Single and combined mutations in a minibinder against a bacterial pentapeptide repeat-containing protein

The target was a pentapeptide repeat-containing protein from Bacteria, of which the sequence below may be a single domain, and the binder was a minibinder of 88 residues.

Target sequence: MRDYQFRRVHFDGVKLVGTFIGCDFGSWDSADIGSIANCDFTDAVLDGCRFLNADVQSIELPRWPCFAIENPAEAREYVMRTEWPARTRITLDVYTDVDPECSASLGDAARMAKQAGLSLEDIRQLLLAIPGIRIRD

Starting binder sequence: MKRIELKPDFDEADLAELAKDGGSPELLRDAAALASMIFSQMPDPADVRAYLSVDEDGNYILTIKSGDDEMEFIIRNDPKSSVRIPLD

Structure prediction before any mutation:
């Protein structure tokens, strides 16, 4: 599923399976009624996905090589100041160029590694320094 | 486990077969409402295949196929589980 915005849907206690690329969950502004809580993504691949105004602690996130940046707007300053391998900066710019209400950005480190010509372990070491990084093994 | 295909114009009669398998009517309506919302956002609903099933535990499984992609939304048979779409 690609580029879907679940704006006006309340997910509670749902398990989601499959590949979600550029999908958004939760609420975008005070006019939206959407939400997401207590959901299970452990059998999903999330890449370029965002959880908006969401309780990320209630969500079972997919394991490595998927990763999350919690409060990603707060990580943008670090991303902009840091020297990154080519293409890595572009991807991290996208994940952190978000409104402050974005609770988490989700990415696929396997795709980042392939695009950068780096090993998955190299990408992991780069990600570990990002403020708000969450990696589940 | 019984699985039915949902067309973009599906109705209560299309869902009746699954209701016989003992799942919650509220969870069935939740799964169907999610399918309707997904169809409504598609540029061409005919490019999307939707299937609804219920398992032995009464969990509803909405399967969405688009091209080579397959997604599942598993709505557990649990009072705390829901998919709600607000009425405007």
């Amino acid at each position: 599923m690609r580029d879907y915005q679940f704006r006006r849907v309340h997910f509670d206690g749902v398990k989601l399976v499959g590949t979600f690329i550029g999908c958004d969950f939760g609420s975008w502004d005070s006019a939206d009624i959407g939400s997401i809580a207590n959901c299970d993504f452990t059998d999903a691949v999330l890449d370029g996905c965002r959880f908006l105004n969401a309780d990320v602690q209630s969500i079972e996130l997919p394991r490595w090589p998927c990763f999350a940046i919690e409060n990603p707007a707060e990580a943008r300053e670090y991303v902009m100041r840091t020297e990154w391998p080519a293409r890595t900066r572009i991807t991290l710019d996208v994940y952190t160029d978000v409104d402050p209400e974005c609770s988490a950005s989700l990415g696929d480190a396997a795709r980042m590694a392939k695009q950068a010509g780096l090993s998955l372990e190299d990408i992991r070491q780069l990600l570990l320094a990002i403020p708000g990084i969450r990696i589940r093994d | 486990m019984k699985r039915i295909e949902l067309k973009p114009d599906f109705d209560e009669a299309d869902l009746a077969e699954l209701a016989k398998d003992g799942g919650s009517p509220e969870l069935l309506r939740d799964a169907a409402a999610l399918a309707s919302m997904i169809f409504s956002q598609m540029p061409d609903p005919a490019d999307v295949r939707a299937y609804l099933s219920v398992d032995e535990d009464g969990n509803y499984i909405l399967t969405i196929k688009s091209g080579d992609d397959e997604m599942e939304f598993i709505i557990r048979n649990d009072p705390k589980s829901s998919v709600r779409i607000p009425l405007d």

All structures and outcomes reported here were computed, with binding judged from a model's own estimate of the interface, and nothing was measured in the laboratory.

The first mutant carried I85Y. In the starting design, I85 sat in strand 5 of the binder and its side chain lay against V9 of the target. The mutant was about as good a predicted binder as the starting design, which therefore stayed on as the working design, the reference for the next mutant. Y85 still covered target V9 and also reached target R8. Elsewhere, binder Q41 gained a hydrogen bond to the backbone of target Q5, while binder P86 lost its contact with target H10. The larger aromatic ring probably bought contact at R8 without a net benefit.

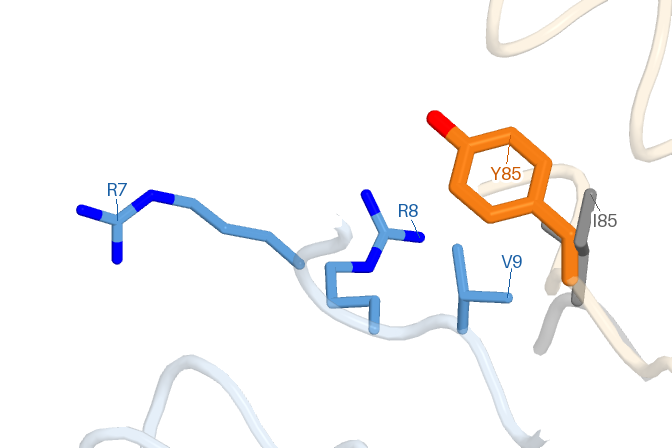
Close-up of I85Y, with the old side chain in gray, the new one in orange and target residues R7, R8 and V9 in blue. Here and below, any dashes link polar atoms that lie close in one sampled model; the text counts only contacts that most of the models share.

The next mutation, M71Q, fell in strand 4 of the binder, where M71 rested against target M1 and F20. No clear change in predicted binding followed, and the working design was retained. Q71 kept both neighbors and added a hydrogen bond from its side chain to the backbone of target T19. Binder D69 likewise formed one to the backbone of target M1. These polar gains may have been offset by the loss of a more hydrophobic side chain beside M1 and F20.

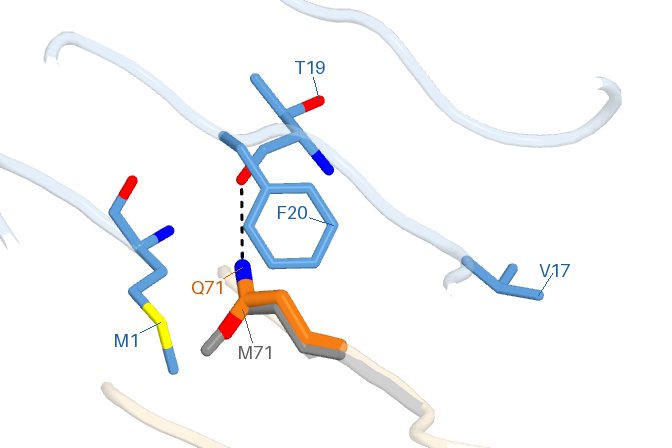
Close-up of M71Q, with target residues M1, V17, T19 and F20.

I74D was also a strand 4 mutation. I74 paired backbone to backbone with target K15, and its side chain lay over the same residue. The mutant was a poorer predicted binder and was set aside. D74 kept the backbone pairing and still touched K15, while binder L34 picked up target F6 and binder I38 picked up target M1 and Y4. A negative charge beside a lysine might have been expected to help, so the contacts do not explain the result; the loss of hydrophobic surface is one possible cause.

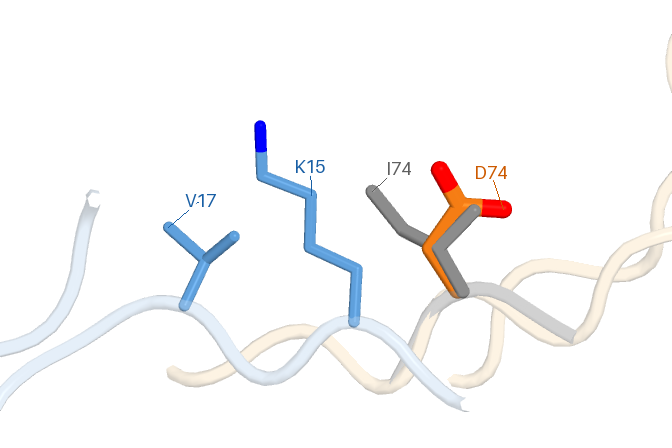
Close-up of I74D, with target residues K15 and V17.

In the mutant L34G, the change was in helix 2, where L34 packed against target F11. This was a much poorer predicted binder, and the working design stayed as it was. G34 made no lasting contact with the target. Binder I38 moved onto target F6 and binder Q41 hydrogen-bonded to target Y4, but binder M37 lost F6 and binder I85 lost V9. Glycine has no side chain with which to cover F11, which is the likely reason for the drop.

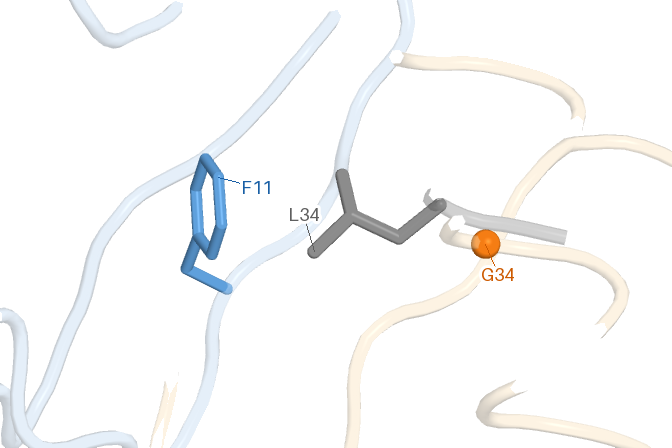
Close-up of L34G, with target residue F11.

I38V/D69K/K80I/D88E combined four mutations. I38 in helix 2 only grazed target M1 and Y4, D69 in strand 4 skimmed M1, K80 in a loop skimmed D12, and D88 in the C-terminal loop formed a salt bridge with target R8. Together they gave a much poorer predicted binder, and none was carried forward. V38, K69 and I80 made the same slight contacts as before, but E88 no longer held the salt bridge. Binder Q41 gained a hydrogen bond to the backbone of target Q5, and binder E72 came away from target V17. The lost charge pairing may have contributed, though the mutations cannot be separated.

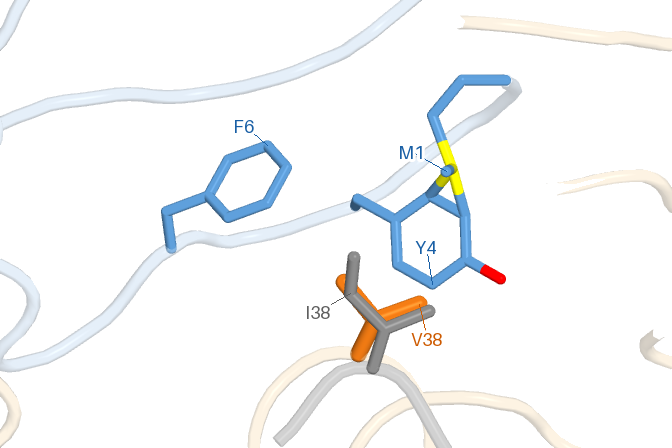
Close-up of I38V, with target residues M1, Y4 and F6.

I74S returned to strand 4 and to the residue that paired with target K15 and covered it. Its predicted binding was much poorer than that of the working design, which remained in place. The backbone pairing survived, but S74 no longer lay against K15. New contacts from binder L34 to target F6 and from binder I38 to target M1 did not make up the difference. Serine is probably too small and too polar to replace isoleucine here, which is consistent with the poorer prediction for I74D.

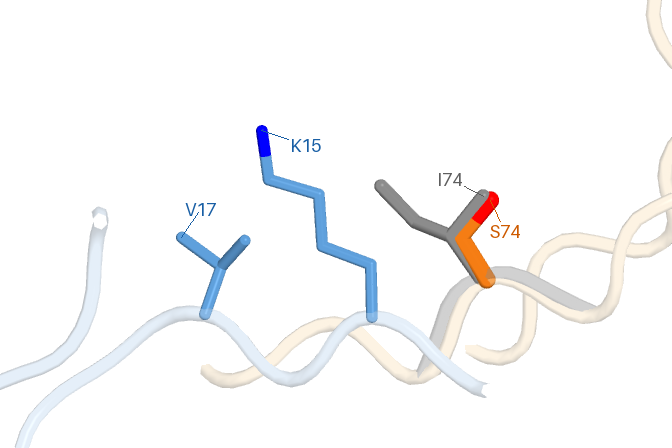
Close-up of I74S, with target residues K15 and V17.

I38L altered the helix 2 residue that made only slight contact with target M1 and Y4. Predicted binding was essentially unchanged, so the mutation was not adopted. L38 settled more firmly against target Y4, and binder Q41 gained a hydrogen bond to the same tyrosine. Leucine and isoleucine are similar in size and hydrophobicity, which probably explains why the exchange was tolerated.

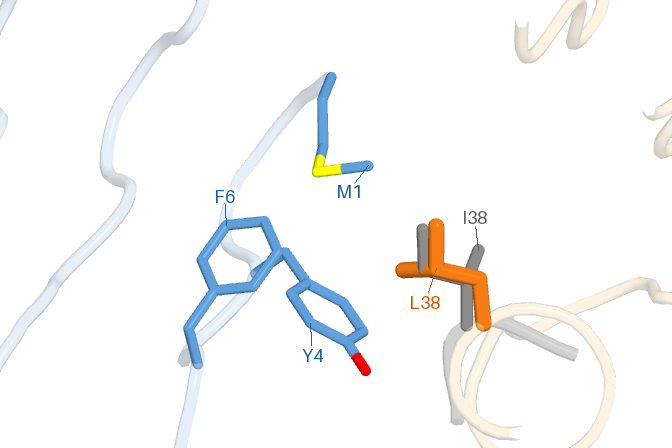
Close-up of I38L, with target residues M1, Y4 and F6.

L6R/D69E/R76Y/P79E touched four separate places. L6 and P79, both in loops, had no lasting contact with the target; D69 in strand 4 brushed M1; and R76, in the loop after that strand, formed a salt bridge with target D40. The mutant was on a par with the working design as a predicted binder, and the latter was kept. R6 and E79 stayed clear of the target. E69 hydrogen-bonded to the backbone of target M1, and Y76 gave up the salt bridge to lie against target K15. Binder L34 also reached target F6, and binder I38 reached M1 and Y4. These gains may have balanced the lost charge pairing, but the combination does not show which mattered.

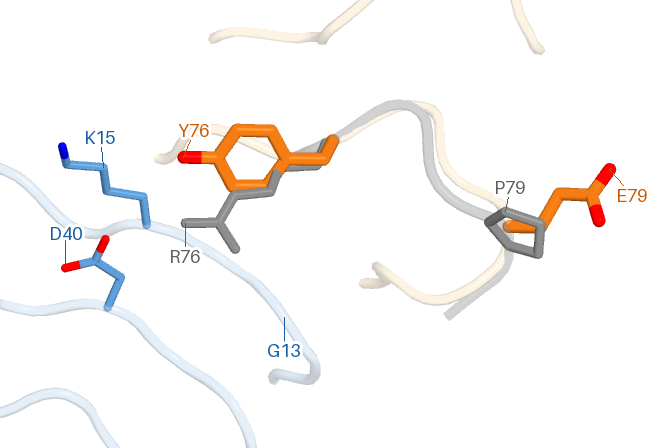
Close-up of R76Y and P79E, with target residues G13, K15 and D40.

M42Y changed a loop residue just after helix 2, where M42 packed against target Y4. The mutant was a better predicted binder, and M42Y was carried forward as part of a new working design. Y42 kept its contact with target Y4 and extended to target M1. The broad aromatic side chain probably suits a site made up of a tyrosine and a methionine.

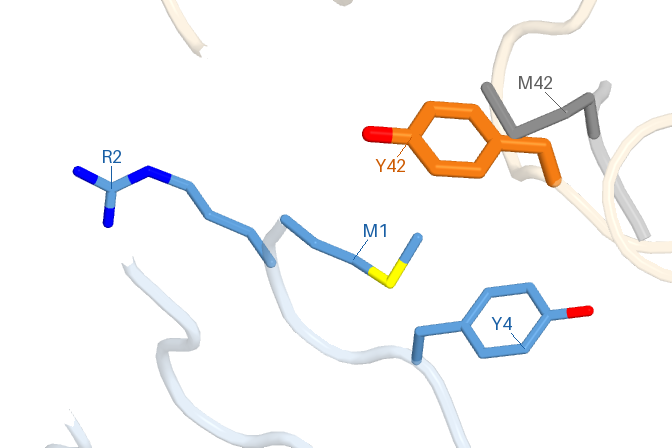
Close-up of M42Y, with target residues M1, R2 and Y4.

F73I was then tested on the design containing Y42. F73, in strand 4, lay among target F6, F11, L16 and F20. With isoleucine there, the binder was predicted to be poorer, and the working design did not change. I73 made only marginal contact with target F11, V14, K15 and L16. Binder M37 lost target F6, binder E72 lost V17, and the salt bridge between binder R76 and target D40 was gone. Isoleucine is smaller and not aromatic, so it probably filled this hydrophobic site less well.

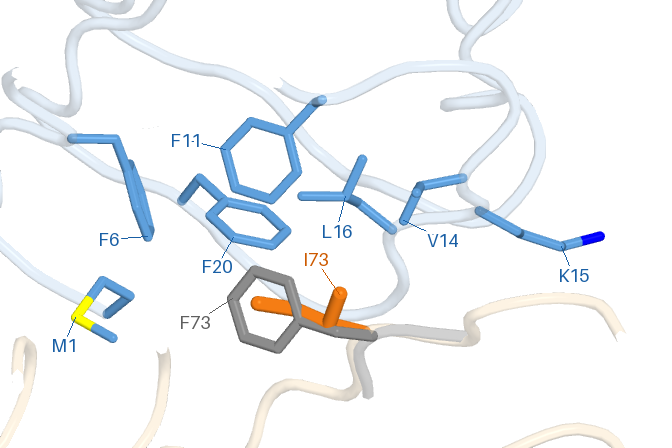
Close-up of F73I, with target residues M1, F6, F11, V14, K15, L16 and F20.

F73L/I74L/S81A/I85Q altered four contact residues at once. F73 packed against the hydrophobic cluster just described, I74 paired with and covered target K15, S81 in a loop hydrogen-bonded to the backbone of target G13, and I85 in strand 5 lay on V9. The mutant was a much poorer predicted binder and was dropped. The model did not settle it reliably on the target, so no new contacts can be described. Alanine cannot replace the side-chain hydrogen bond of S81, which may be part of the reason, but no single mutation can be blamed.

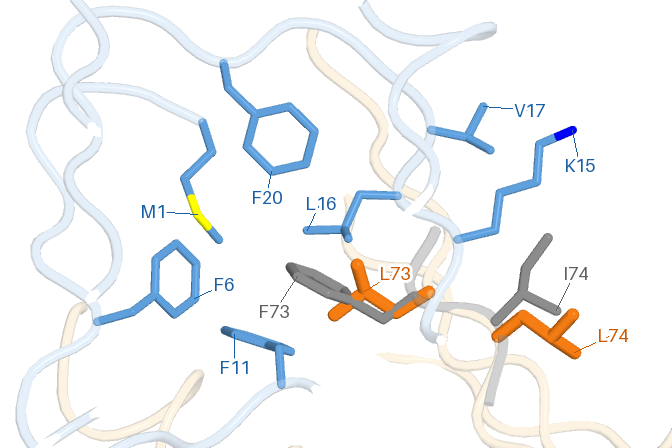
Close-up of F73L and I74L, the variant laid onto the earlier design's pose, with target residues M1, F6, F11, K15, L16, V17 and F20.

L34I/F73Y/K80W/D88E came next. L34 packed on target F11, F73 sat in its hydrophobic cluster, K80 grazed target D12 and G13, and D88, in this working design, made only slight contact with R8. Predicted binding was again much poorer, and the working design stood. The complex was not modelled with enough confidence to read its contacts. Tyrosine would bring a polar hydroxyl to a mostly hydrophobic site, a plausible cost, but one that this combination cannot isolate.

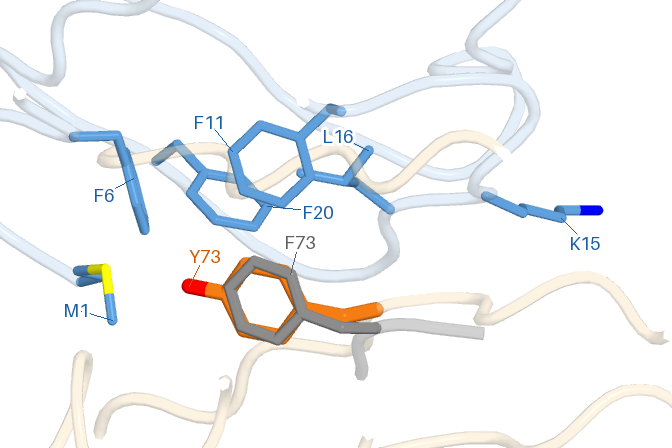
Close-up of F73Y, the variant laid onto the earlier design's pose, with target residues M1, F6, F11, K15, L16 and F20.

I38L/D69E/M71S/F73L joined a helix 2 mutation to three in strand 4. I38 and D69 made only slight contacts, I38 with target M1 and Y4 and D69 with M1; M71 packed on M1 and F20; and F73 packed on F6, F11, L16 and F20. The result was a poorer predicted binder, and the working design was left alone. L38 gained target Y4 and F6, E69 formed a salt bridge with target R2, and S71 hydrogen-bonded to the backbones of M1 and T19. However, S71 no longer packed on M1, L73 lost F20, and binder E72 lost V17. The reduced hydrophobic contact may have outweighed the polar gains, with no one mutation shown to be responsible.

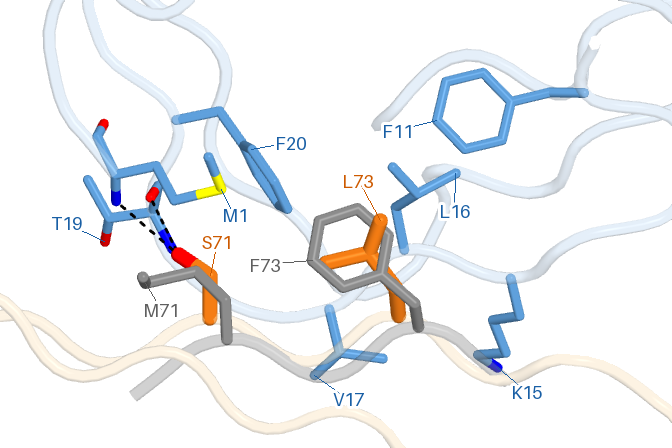
Close-up of F73L and M71S, with target residues M1, F11, K15, L16, V17, T19 and F20.

I38Y/F73M/S81H/P86L affected the slight contacts of I38 with target M1 and Y4, the hydrophobic packing of F73, the hydrogen bond from S81 to the backbone of target G13, and the contact of P86, in the C-terminal loop, with target H10. The mutant was a much poorer predicted binder and went no further. Its placement on the target was too uncertain to interpret. Methionine lacks the aromatic ring of F73, which could have mattered, but the other three mutations are equally open to suspicion.

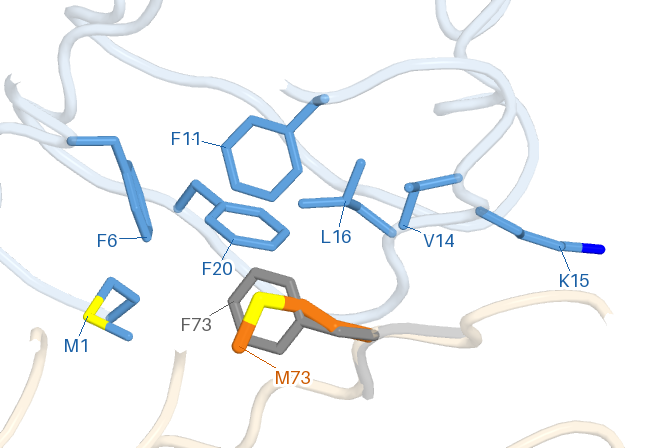
Close-up of F73M, with target residues M1, F6, F11, V14, K15, L16 and F20.

V83H was a single mutation in strand 5, where V83 packed against target F11. It made the binder much poorer by prediction, and the working design was kept. H83 had no lasting contact with the target, and the surroundings shifted too. Binder Y42 left target Y4, S81 lost its hydrogen bond to G13, and S82 lost its backbone pairing with D12, while binder R76 paired with G13 instead. The polar histidine is probably a poor partner for the hydrophobic F11.

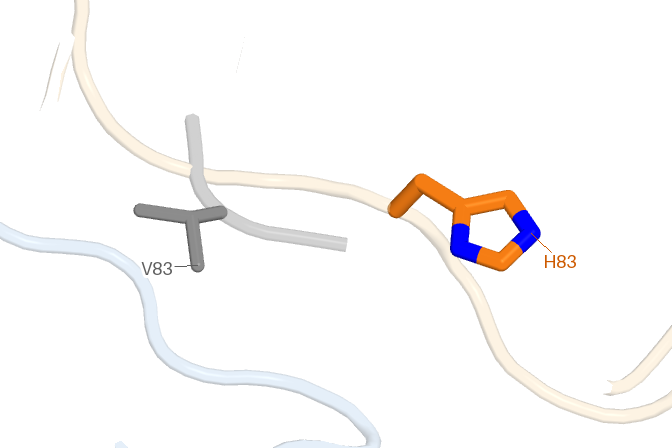
Close-up of V83H, the old binder laid onto the new pose, with no target residue close enough to be drawn.

E72K reversed a charge in strand 4. E72 paired backbone to backbone with target V17, and its side chain lay against the same residue. The mutant matched the working design in predicted binding and did not replace it. K72 preserved both the pairing and the packing, and binder I38 gained contact with target M1. Both side chains are long enough to cover V17, so the charge at the tip probably matters little here.

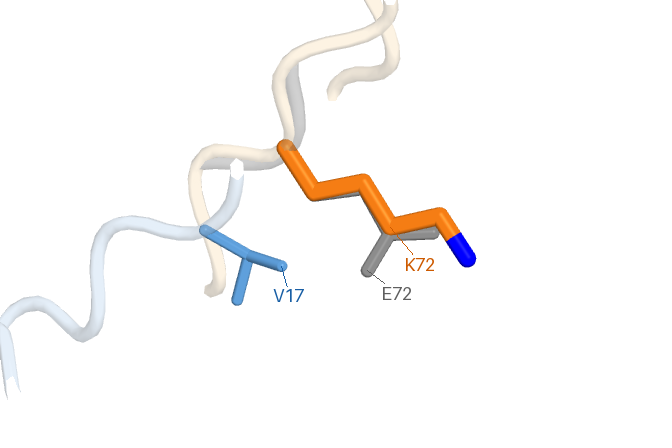
Close-up of E72K, with target residue V17.

M37A shortened a helix 2 side chain that packed on target Y4, F6 and V9, in a residue whose backbone also hydrogen-bonded to Y4. There was no clear difference in predicted binding, and the working design was unchanged. A37 kept the backbone hydrogen bond but lost the side-chain packing. Binder I38 gained target M1 and a backbone hydrogen bond to Y4, and binder F73 also reached M1. These neighboring gains may have compensated for the smaller side chain.

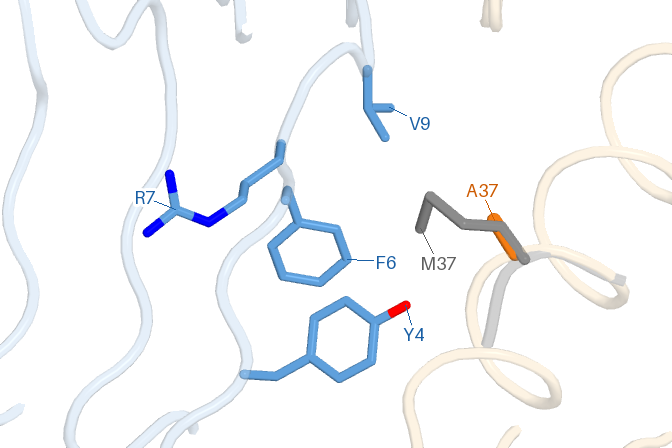
Close-up of M37A, with target residues Y4, F6, R7 and V9.

V83F revisited the strand 5 residue that packed on target F11. The mutant was a much poorer predicted binder, and V83 was retained. No dependable placement was obtained, so its contacts are unknown. Phenylalanine is hydrophobic, as valine is, but considerably larger, and its bulk is the likelier problem.

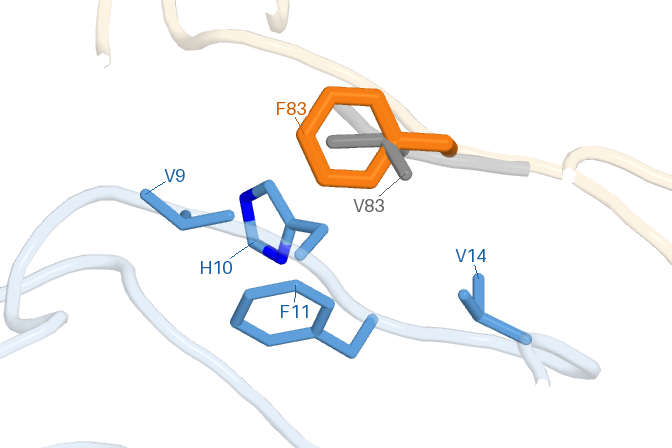
Close-up of V83F, with target residues V9, H10, F11 and V14.

M37A/E72Q/V83I/P86D combined mutations in helix 2, strand 4, strand 5 and the C-terminal loop. M37 packed on target Y4, F6 and V9 and hydrogen-bonded through its backbone to Y4; E72 paired with and covered V17; V83 packed on F11; and P86 lay on H10. This mutant was a better predicted binder than the working design and replaced it, with all four mutations carried forward. A37 kept its backbone hydrogen bond, and Q72 kept both contacts with V17. I83 stayed on F11 and added V14. D86 paired backbone to backbone with target R8, made a further backbone hydrogen bond to R8, and hydrogen-bonded to H10. Binder I38 gained a backbone hydrogen bond to Y4, and binder R84 gained one to H10. The slightly larger aliphatic side chain of I83 may have helped, but the gain belongs to the set.

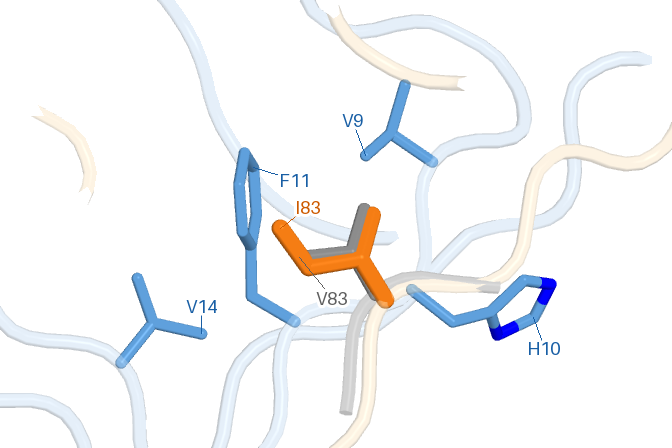
Close-up of V83I, with target residues V9, H10, F11 and V14.

This last mutant was the best predicted binder overall, better than the starting design and with a confidently modelled interface. It differed from the start by M37A/M42Y/E72Q/V83I/P86D.

Final binder sequence: MKRIELKPDFDEADLAELAKDGGSPELLRDAAALASAIFSQYPDPADVRAYLSVDEDGNYILTIKSGDDEMQFIIRNDPKSSIRIDLD

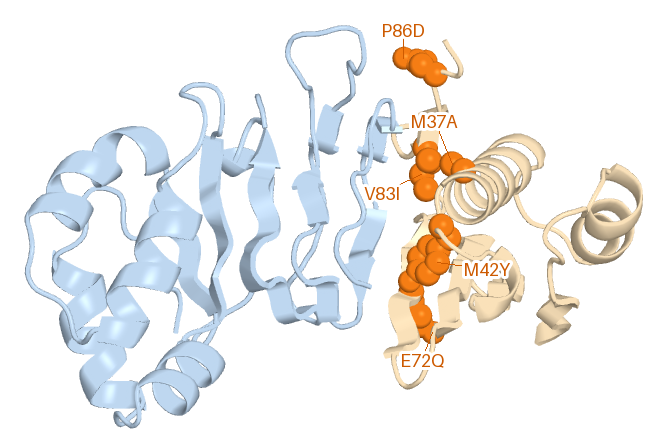
The whole final complex, with the target in pale blue, the binder in pale orange and the side chains that differ from the start as orange spheres.

The predictions favor a binder that covers the target's hydrophobic residues F6, F11, L16 and F20 and pairs its strands with the target's exposed backbone. Position 73 is central and favors phenylalanine: isoleucine alone was predicted to be poorer, and leucine, tyrosine and methionine appeared only in combinations that also fell. Position 34 needs a side chain over F11; leucine served, glycine did not, and isoleucine was tried only within a failed set. Position 83 favors a compact aliphatic residue. Valine worked and isoleucine was part of an improved set, whereas histidine and phenylalanine should be avoided.

At position 74, isoleucine over target K15 was preferred to aspartate or serine, even though the backbone pairing survived both. At position 42, tyrosine against target M1 and Y4 was the one single mutation with a predicted gain.

Other positions were more forgiving. Alanine at 37, leucine at 38, glutamine at 71, lysine at 72 and tyrosine at 85 each left predicted binding about unchanged when tested alone. At 72, a long side chain over target V17 seems to matter more than its charge.

Polar contacts appear to support the edges of the interface. S81 is worth keeping for its hydrogen bond to G13, although its replacements were tested only in failed combinations. Aspartate at 86 looks promising beside R8 and H10, but its own contribution was not isolated. The salt bridge from R76 to D40 is reasonable to keep, though one combination lost it without a clear predicted penalty. The main things to avoid are small or polar side chains facing F11, excess bulk at position 83, and several simultaneous changes to the residues that hold the hydrophobic center.